# Mutating a minibinder against a bacterial DUF4411 family protein

Target, a bacterial DUF4411 family protein: MYVLDTNVISNLHKNYYRKRFVSLWEAFDQLVAGGEITSTREAYHELHDGAPGGDTEWAKANERLFTTPDAKEGAFVGKIYSVAHFQANIEKQKLFKGGRNADAFIVARAYAIGGTVVTMERLKPHAVKVPNICDHFKIPYLDLEGFMESEGWEF

Starting binder: MKKEELEEAVEEFSFDVEGALLVIVEKLFDYGEISEEYLNALQKMIFEAFREFREKAKKVLNS

Co-folded model of the target and the binder:
Amino acid sequence: MYVLDTNVISNLHKNYYRKRFVSLWEAFDQLVAGGEITSTREAYHELHDGAPGGDTEWAKANERLFTTPDAKEGAFVGKIYSVAHFQANIEKQKLFKGGRNADAFIVARAYAIGGTVVTMERLKPHAVKVPNICDHFKIPYLDLEGFMESEGWEF
Amino acid sequence: MKKEELEEAVEEFSFDVEGALLVIVEKLFDYGEISEEYLNALQKMIFEAFREFREKAKKVLNS
């Protein structure tokens, strides 16, 4: 089961126009219908902070996939924030983004369900992004290419 | 219960309670009962309170 970061949802809608990439979207929509795709309510709100587009329309149509955190997720968010440099960098990013950052909640969702995070971010030594948090807590994660490979997508 | 086991239990309980409070605040925001500004302020207050709690608990348990 895959937990999608906001940048994956946006990247798919921006770079893979549905009328041009019909088979890709059929495969993705089958994953959604099969219950293999989820995210978190914080990611829903983060998407809607940006410009309206295909990604925000898709999220609204599929709102059920973006769940509010449960107690297990909340406890794990607390564990992520207990790491001082994670908290400091997440709060810094909130200042630049107008006060919202879904990263901890995305990772906590994957922890709670035993899922895999999918993100466009790359692991960077001094960054505190989804891969950094996942690596610290041993949460599996994939970039977009890794996600396509995991599903055996060839078009 | 061994001292190490007690320390771990107290710490785990603190994350459970912290997590429950974070869930409540998220739901209040999602239902439109508080602003994003209040969401961020309350989350920060919760994180800081529980960090302080865990620090004080360690001192008590190790004294």

All structures and binding effects described here are computed predictions, not experimental measurements.

## Round 1: Q43->I

Q43->I, in the binder's second helix, sharply reduces predicted binding. The glutamine donates or accepts hydrogen bonds through its amide and forms one with target K94, which isoleucine cannot do. The variant has no reliable pose, so whether that bond explains the loss is uncertain. The starting design remains the running best.

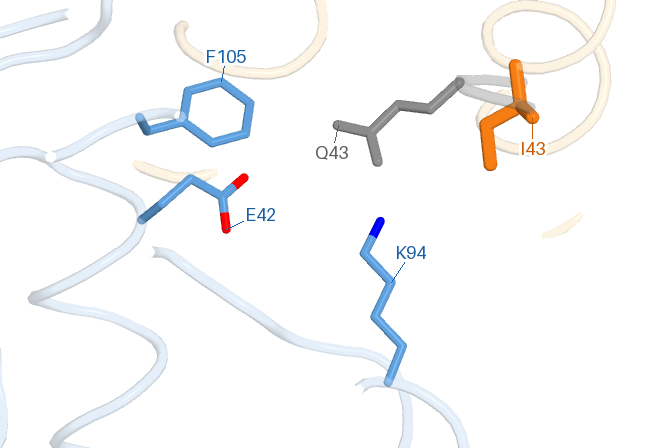
Q43->I overlaid on the earlier pose near target E42, K94 and F105, with the old side chain gray, the new one orange and target residues blue. Throughout, dashed lines are the polar contacts of just the one model drawn; the text counts only contacts that most of the models share.

## Round 2: F29->W and N40->F

The calculation strongly disfavors F29->W with N40->F, and neither is kept. In helix 1, F29 rests against target H45 and R100. In helix 2, N40 hydrogen-bonds to target K94 and the backbone of G99. A phenyl ring cannot make those bonds, a possible cost, but the model finds no dependable placement and the two effects cannot be separated.

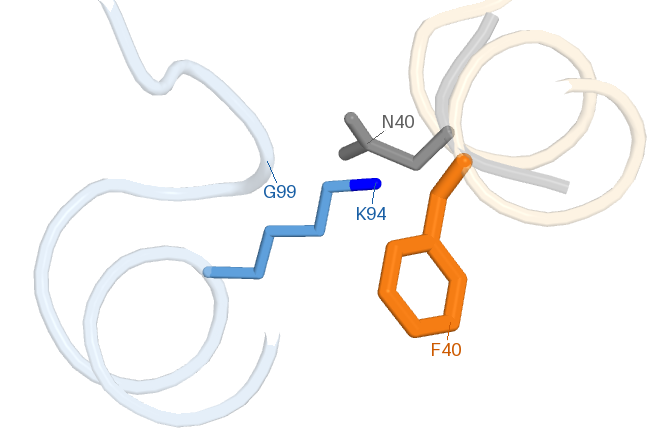
N40->F beside target K94 and G99.

## Round 3: F47->I and R51->N

With F47->I and R51->N, both in helix 2, predicted affinity increases. F47 lies against target V77 and Y81, whereas the smaller I47 keeps only Y81. R51 hydrogen-bonds to target Q87, and N51 bonds instead to the backbone of Y81. Shorter side chains may fit better around this tyrosine, though either could be responsible. The gain comes even as binder N40 and Q43 lose their bonds to target K94. This variant becomes the running best.

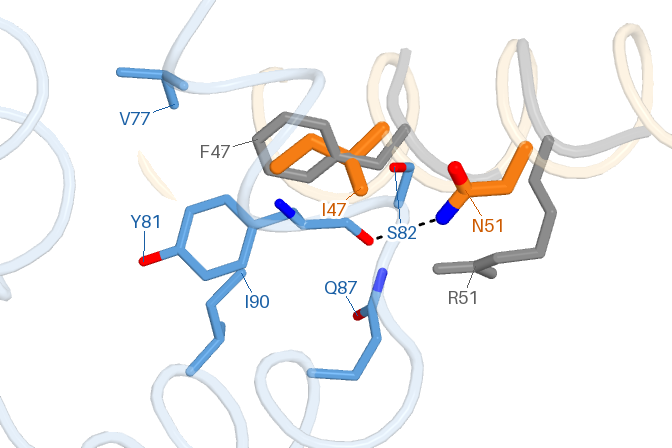
F47->I and R51->N among target V77, Y81, S82, Q87 and I90.

## Round 4: E26->R and I47->T

Predicted binding is greatly reduced by E26->R with I47->T, and both are discarded. E26, in helix 1, packs against target E42, P69 and F105. Arginine would remove the like-charge pairing with E42, but it is also bulkier, while threonine offers target Y81 less nonpolar surface than I47 does. No credible pose emerges to show which matters.

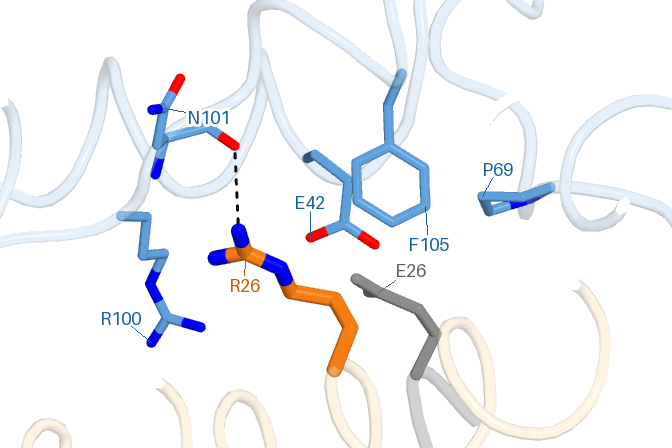
E26->R near target E42, P69, R100 and F105.

## Round 5: F29->W

On its own, F29->W is favored by the calculation and joins the running best. The ring's contacts shift from target H45 and R100 to E42 and H45, and the broader indole probably covers this helical surface better. Binder D30 gains contact with target T68 but loses its hydrogen bond to H45, and binder Q43 now bonds to target E42. This result casts suspicion on N40->F in round 2, although the background has since changed.

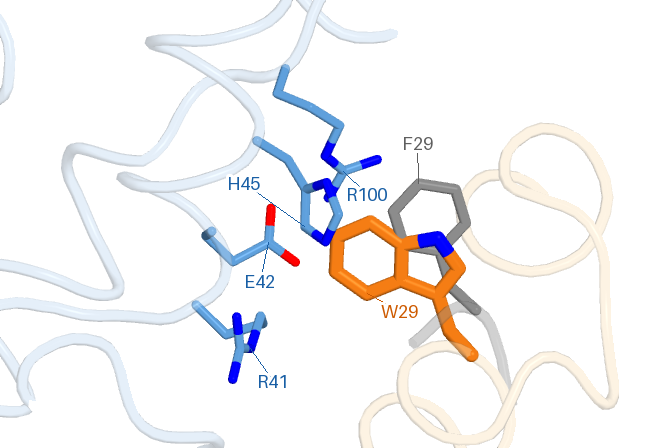
F29->W with target R41, E42, H45 and R100.

## Round 6: E12->W, E36->Q and R54->A

Combining E12->W, E36->Q and R54->A causes a large decrease in predicted affinity, so the running best stands. E12 in helix 1 and E36 in helix 2 form salt bridges with target K79 and R100, respectively, while R54 only grazes the target. Neutral replacements cannot make either bridge, which may explain why the variant has no convincing bound position.

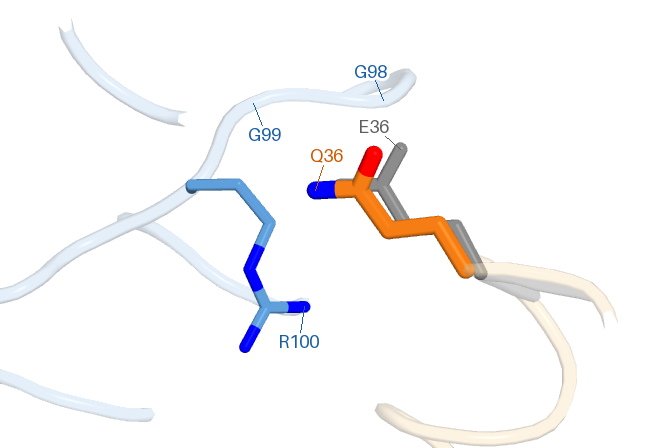
E36->Q superimposed on the earlier pose, beside target G98, G99 and R100.

## Round 7: E26->M and L39->K

E26->M with L39->K leaves predicted binding essentially unchanged. Methionine preserves the packing against target E42, P69 and F105 without a negative charge. In helix 2, L39 hardly reaches the target, but K39 forms a salt bridge with E42. Other contacts rearrange, including the loss of binder Q43's bond to E42, which may offset the better charge pairing. Neither mutation is carried forward.

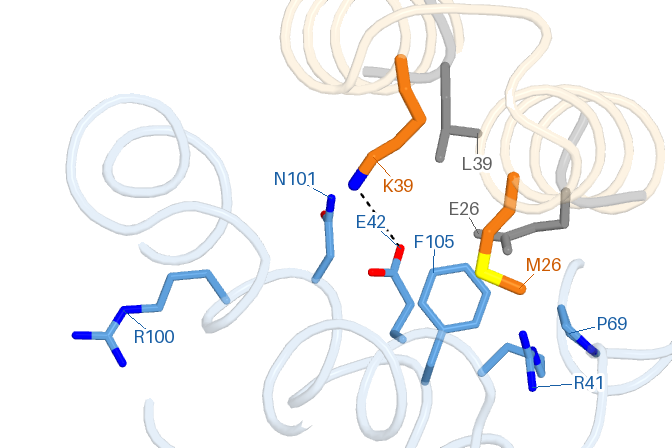
E26->M and L39->K around target E42, P69, R100 and F105.

## Round 8: E18->D, Q43->N and N51->Y

The set E18->D, Q43->N and N51->Y is heavily disfavored by the calculation and is dropped. E18, in helix 1, only brushes target G78. Shortening Q43 could put target E42 out of hydrogen-bonding reach, and tyrosine may be too large to replace N51 at the backbone of target Y81. Without a trustworthy pose, both explanations are tentative.

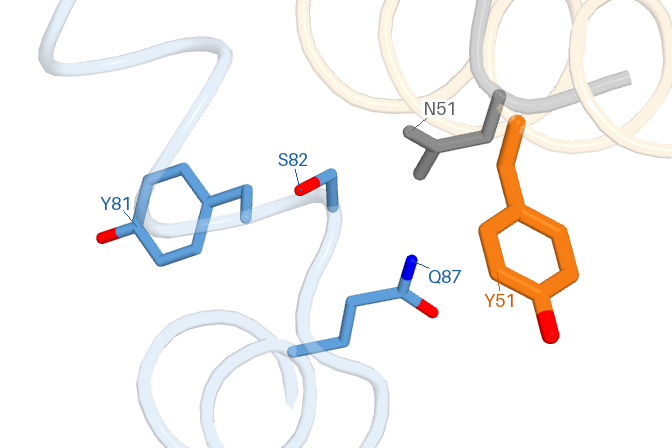
N51->Y near target Y81, S82 and Q87.

## Round 9: L22->P and D30->N

Predicted affinity falls steeply with L22->P and D30->N, leaving the running best in place. L22 makes a hydrophobic contact with target V77, and D30 touches target T68 and forms a salt bridge with R41. Proline lacks a backbone amide hydrogen and could distort helix 1, while asparagine removes the bridging charge. Either could account for the absence of a well-defined complex.

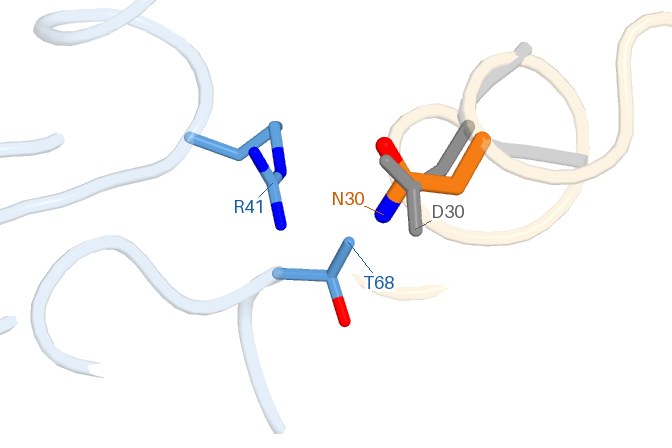
D30->N overlaid on the earlier pose, with target R41 and T68.

## Round 10: F15->A, E26->K and W29->F

F15->A, E26->K and W29->F together give much weaker predicted binding and are not retained. All lie in helix 1. Alanine removes the ring that covers target G78, K79 and S82, lysine reverses the charge beside target E42, and phenylalanine undoes the gain of round 5. Lost aromatic packing is a plausible cause, but the pose is too uncertain to confirm it.

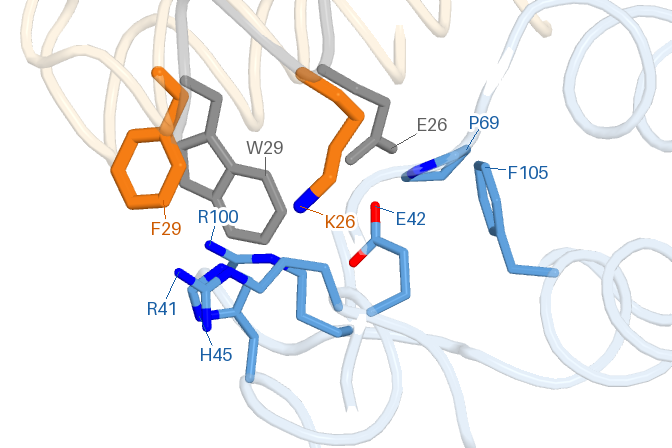
E26->K and W29->F near target R41, E42, H45, P69 and F105.

## Round 11: D16->E and E26->N

For D16->E with E26->N, both in helix 1, predicted binding is markedly reduced. Position 16 skims target A75 before and after. N26 gains a hydrogen bond to target E42 and still touches P69, but gives up the packing against E42 and F105. Since M26 preserves that packing in round 7, side-chain reach may matter more than relieving charge repulsion. The running best is unchanged.

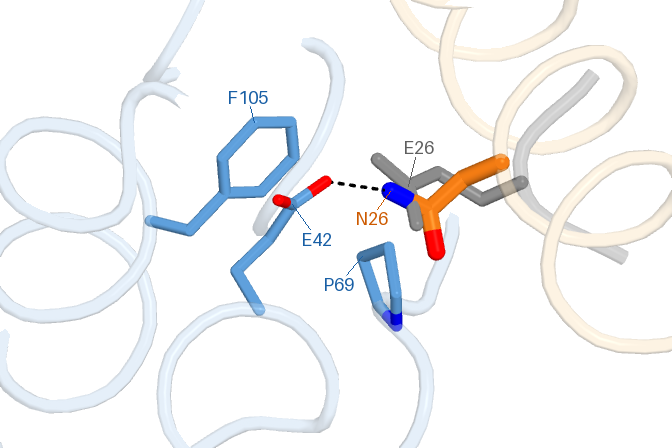
E26->N with target E42, P69 and F105.

## Round 12: G19->L and E26->V

A large loss of predicted affinity follows G19->L with E26->V, and the pair is set aside. G19, in helix 1, lies just within reach of target G74 and A75, where a leucine might not fit. The short, branched valine may also fail to span E26's contacts. The model cannot place this variant with confidence.

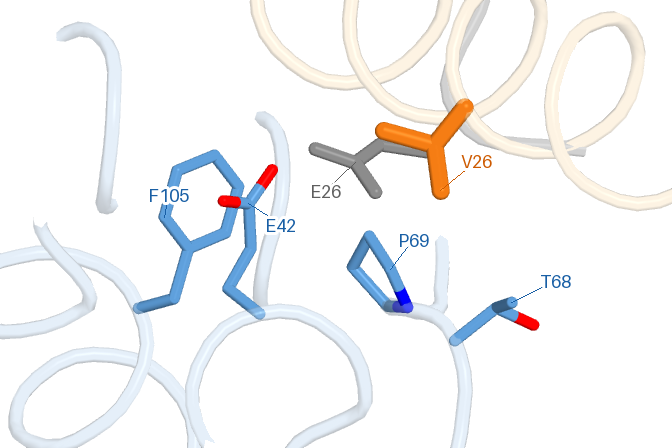
E26->V superimposed on the earlier pose, near target E42, T68, P69 and F105.

## Round 13: F15->D, G19->Y and Q43->M

The calculation strongly disfavors the combination of F15->D, G19->Y and Q43->M, so none is kept. Aspartate replaces F15's broad packing surface with a small charged group, tyrosine adds bulk facing target G74 and A75, and methionine forgoes Q43's hydrogen bond to target E42. With no reliable complex, the individual costs are unknown.

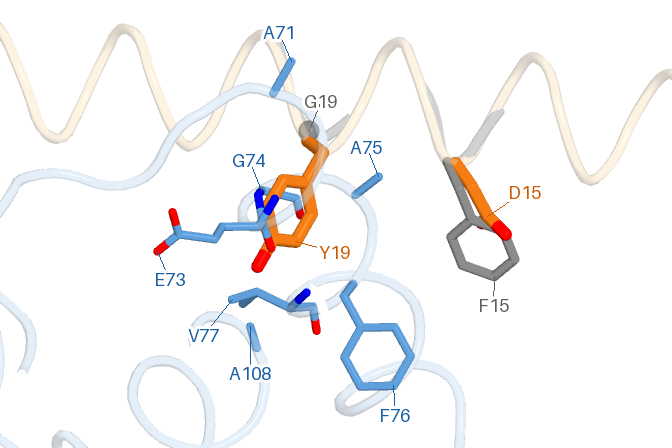
G19->Y and F15->D overlaid on the earlier pose, near target A71, G74, A75 and V77.

## Round 14: F15->Y and D30->L

Predicted binding drops substantially with F15->Y and D30->L, and the running best again holds. Tyrosine keeps the ring that meets target G78, K79 and S82 but adds a hydroxyl that must be accommodated. Leucine cannot form D30's salt bridge with target R41. As in round 9, removing this acid accompanies an unresolved pose, which suggests, without proving, that it matters.

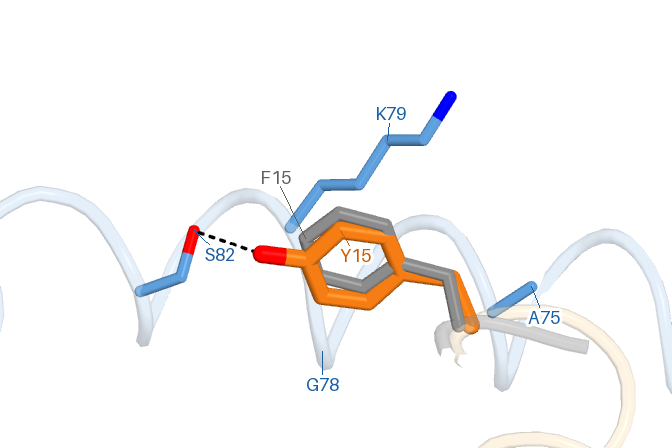
F15->Y beside target A75, G78, K79 and S82.

## Round 15: K44->L and E48->R

K44->L with E48->R improves predicted binding, giving a new running best. Neither original helix 2 residue has a steady target contact. L44 now packs against target E91 and K94, while R48 lies along E91 and forms a salt bridge with it. The pair appears to extend the interface with nonpolar surface and complementary charge, though neither mutation is tested alone. Binder D30 also regains its bond to target H45.

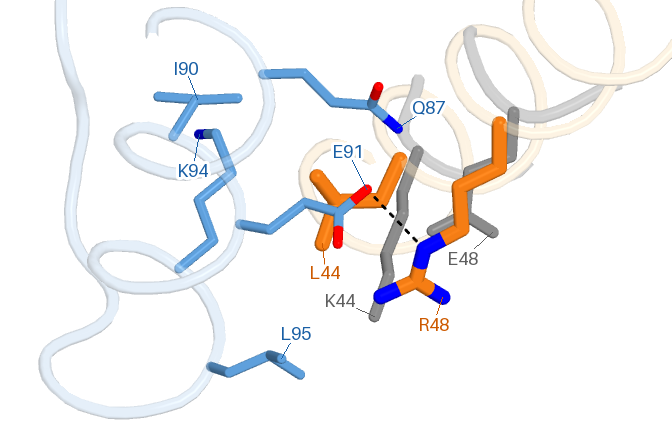
K44->L and E48->R facing target Q87, E91, K94 and L95.

## Round 16: L39->K, Q43->I and R48->K

Predicted affinity increases with L39->K, Q43->I and R48->K, all in helix 2, and they are kept. K39 again turns a marginal contact into a salt bridge with target E42. Q43, bonded to target K94 in the preceding design, gives way to an isoleucine that lightly touches target N101 and F105. K48 keeps the packing against target E91 but not the salt bridge. Elsewhere, binder W29 reaches target R41, and binder N40 bonds to target N101.

The contacts do not single out a cause. Q43->I, so costly in round 1, is accommodated here, suggesting that its effect depends on its neighbors.

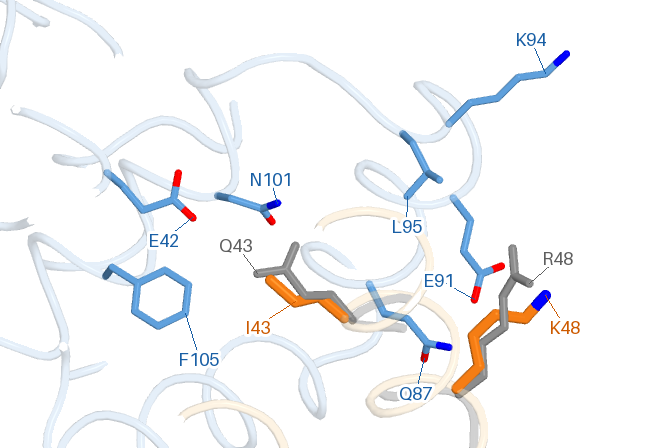
R48->K and Q43->I with target E42, E91, K94, N101 and F105.

## The resulting design

The round 16 variant is the overall best, with a confidently modelled interface and greatly improved predicted binding over the start. It carries F29->W, L39->K, Q43->I, K44->L, F47->I, E48->K and R51->N.

Final binder: MKKEELEEAVEEFSFDVEGALLVIVEKLWDYGEISEEYKNALILMIIKAFNEFREKAKKVLNS

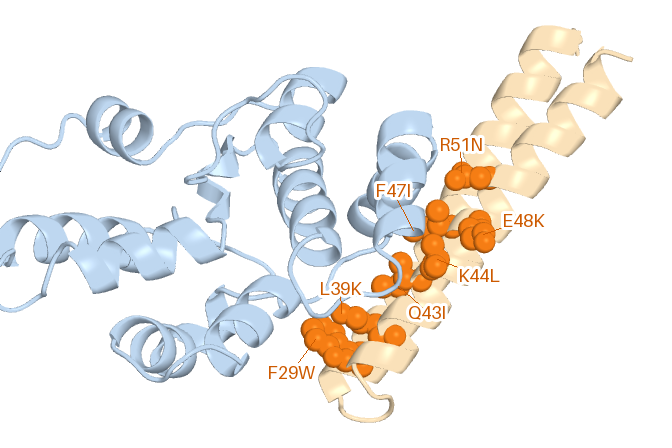
The whole final complex, with the target pale blue, the binder pale orange and side chains that differ from the start as orange spheres.

## What this target wants from a binder

Along binder helix 1, the predictions favor packing supported by acidic residues. F15 covers target G78, K79 and S82, L22 meets V77, and V23 meets P69 and D70. Tryptophan at 29, against target R41, E42 and H45, is the only gain isolated to one mutation. E12 and D30 pair with target K79 and R41. Position 26 seems to need glutamate's or methionine's reach toward target P69 and F105.

Along helix 2, the favored designs place a moderately sized hydrophobic residue at 47 and a small polar one at 51, both against target Y81. Basic side chains at 39 and 48 face target E42 and E91, and N40 bonds to target N101.

The predictions argue against proline within helix 1, bulk at 19, replacing F15, neutralizing E12 or D30, and short or basic residues at 26. These cautions come from combined mutations, so each is provisional and is best rechecked in the design at hand.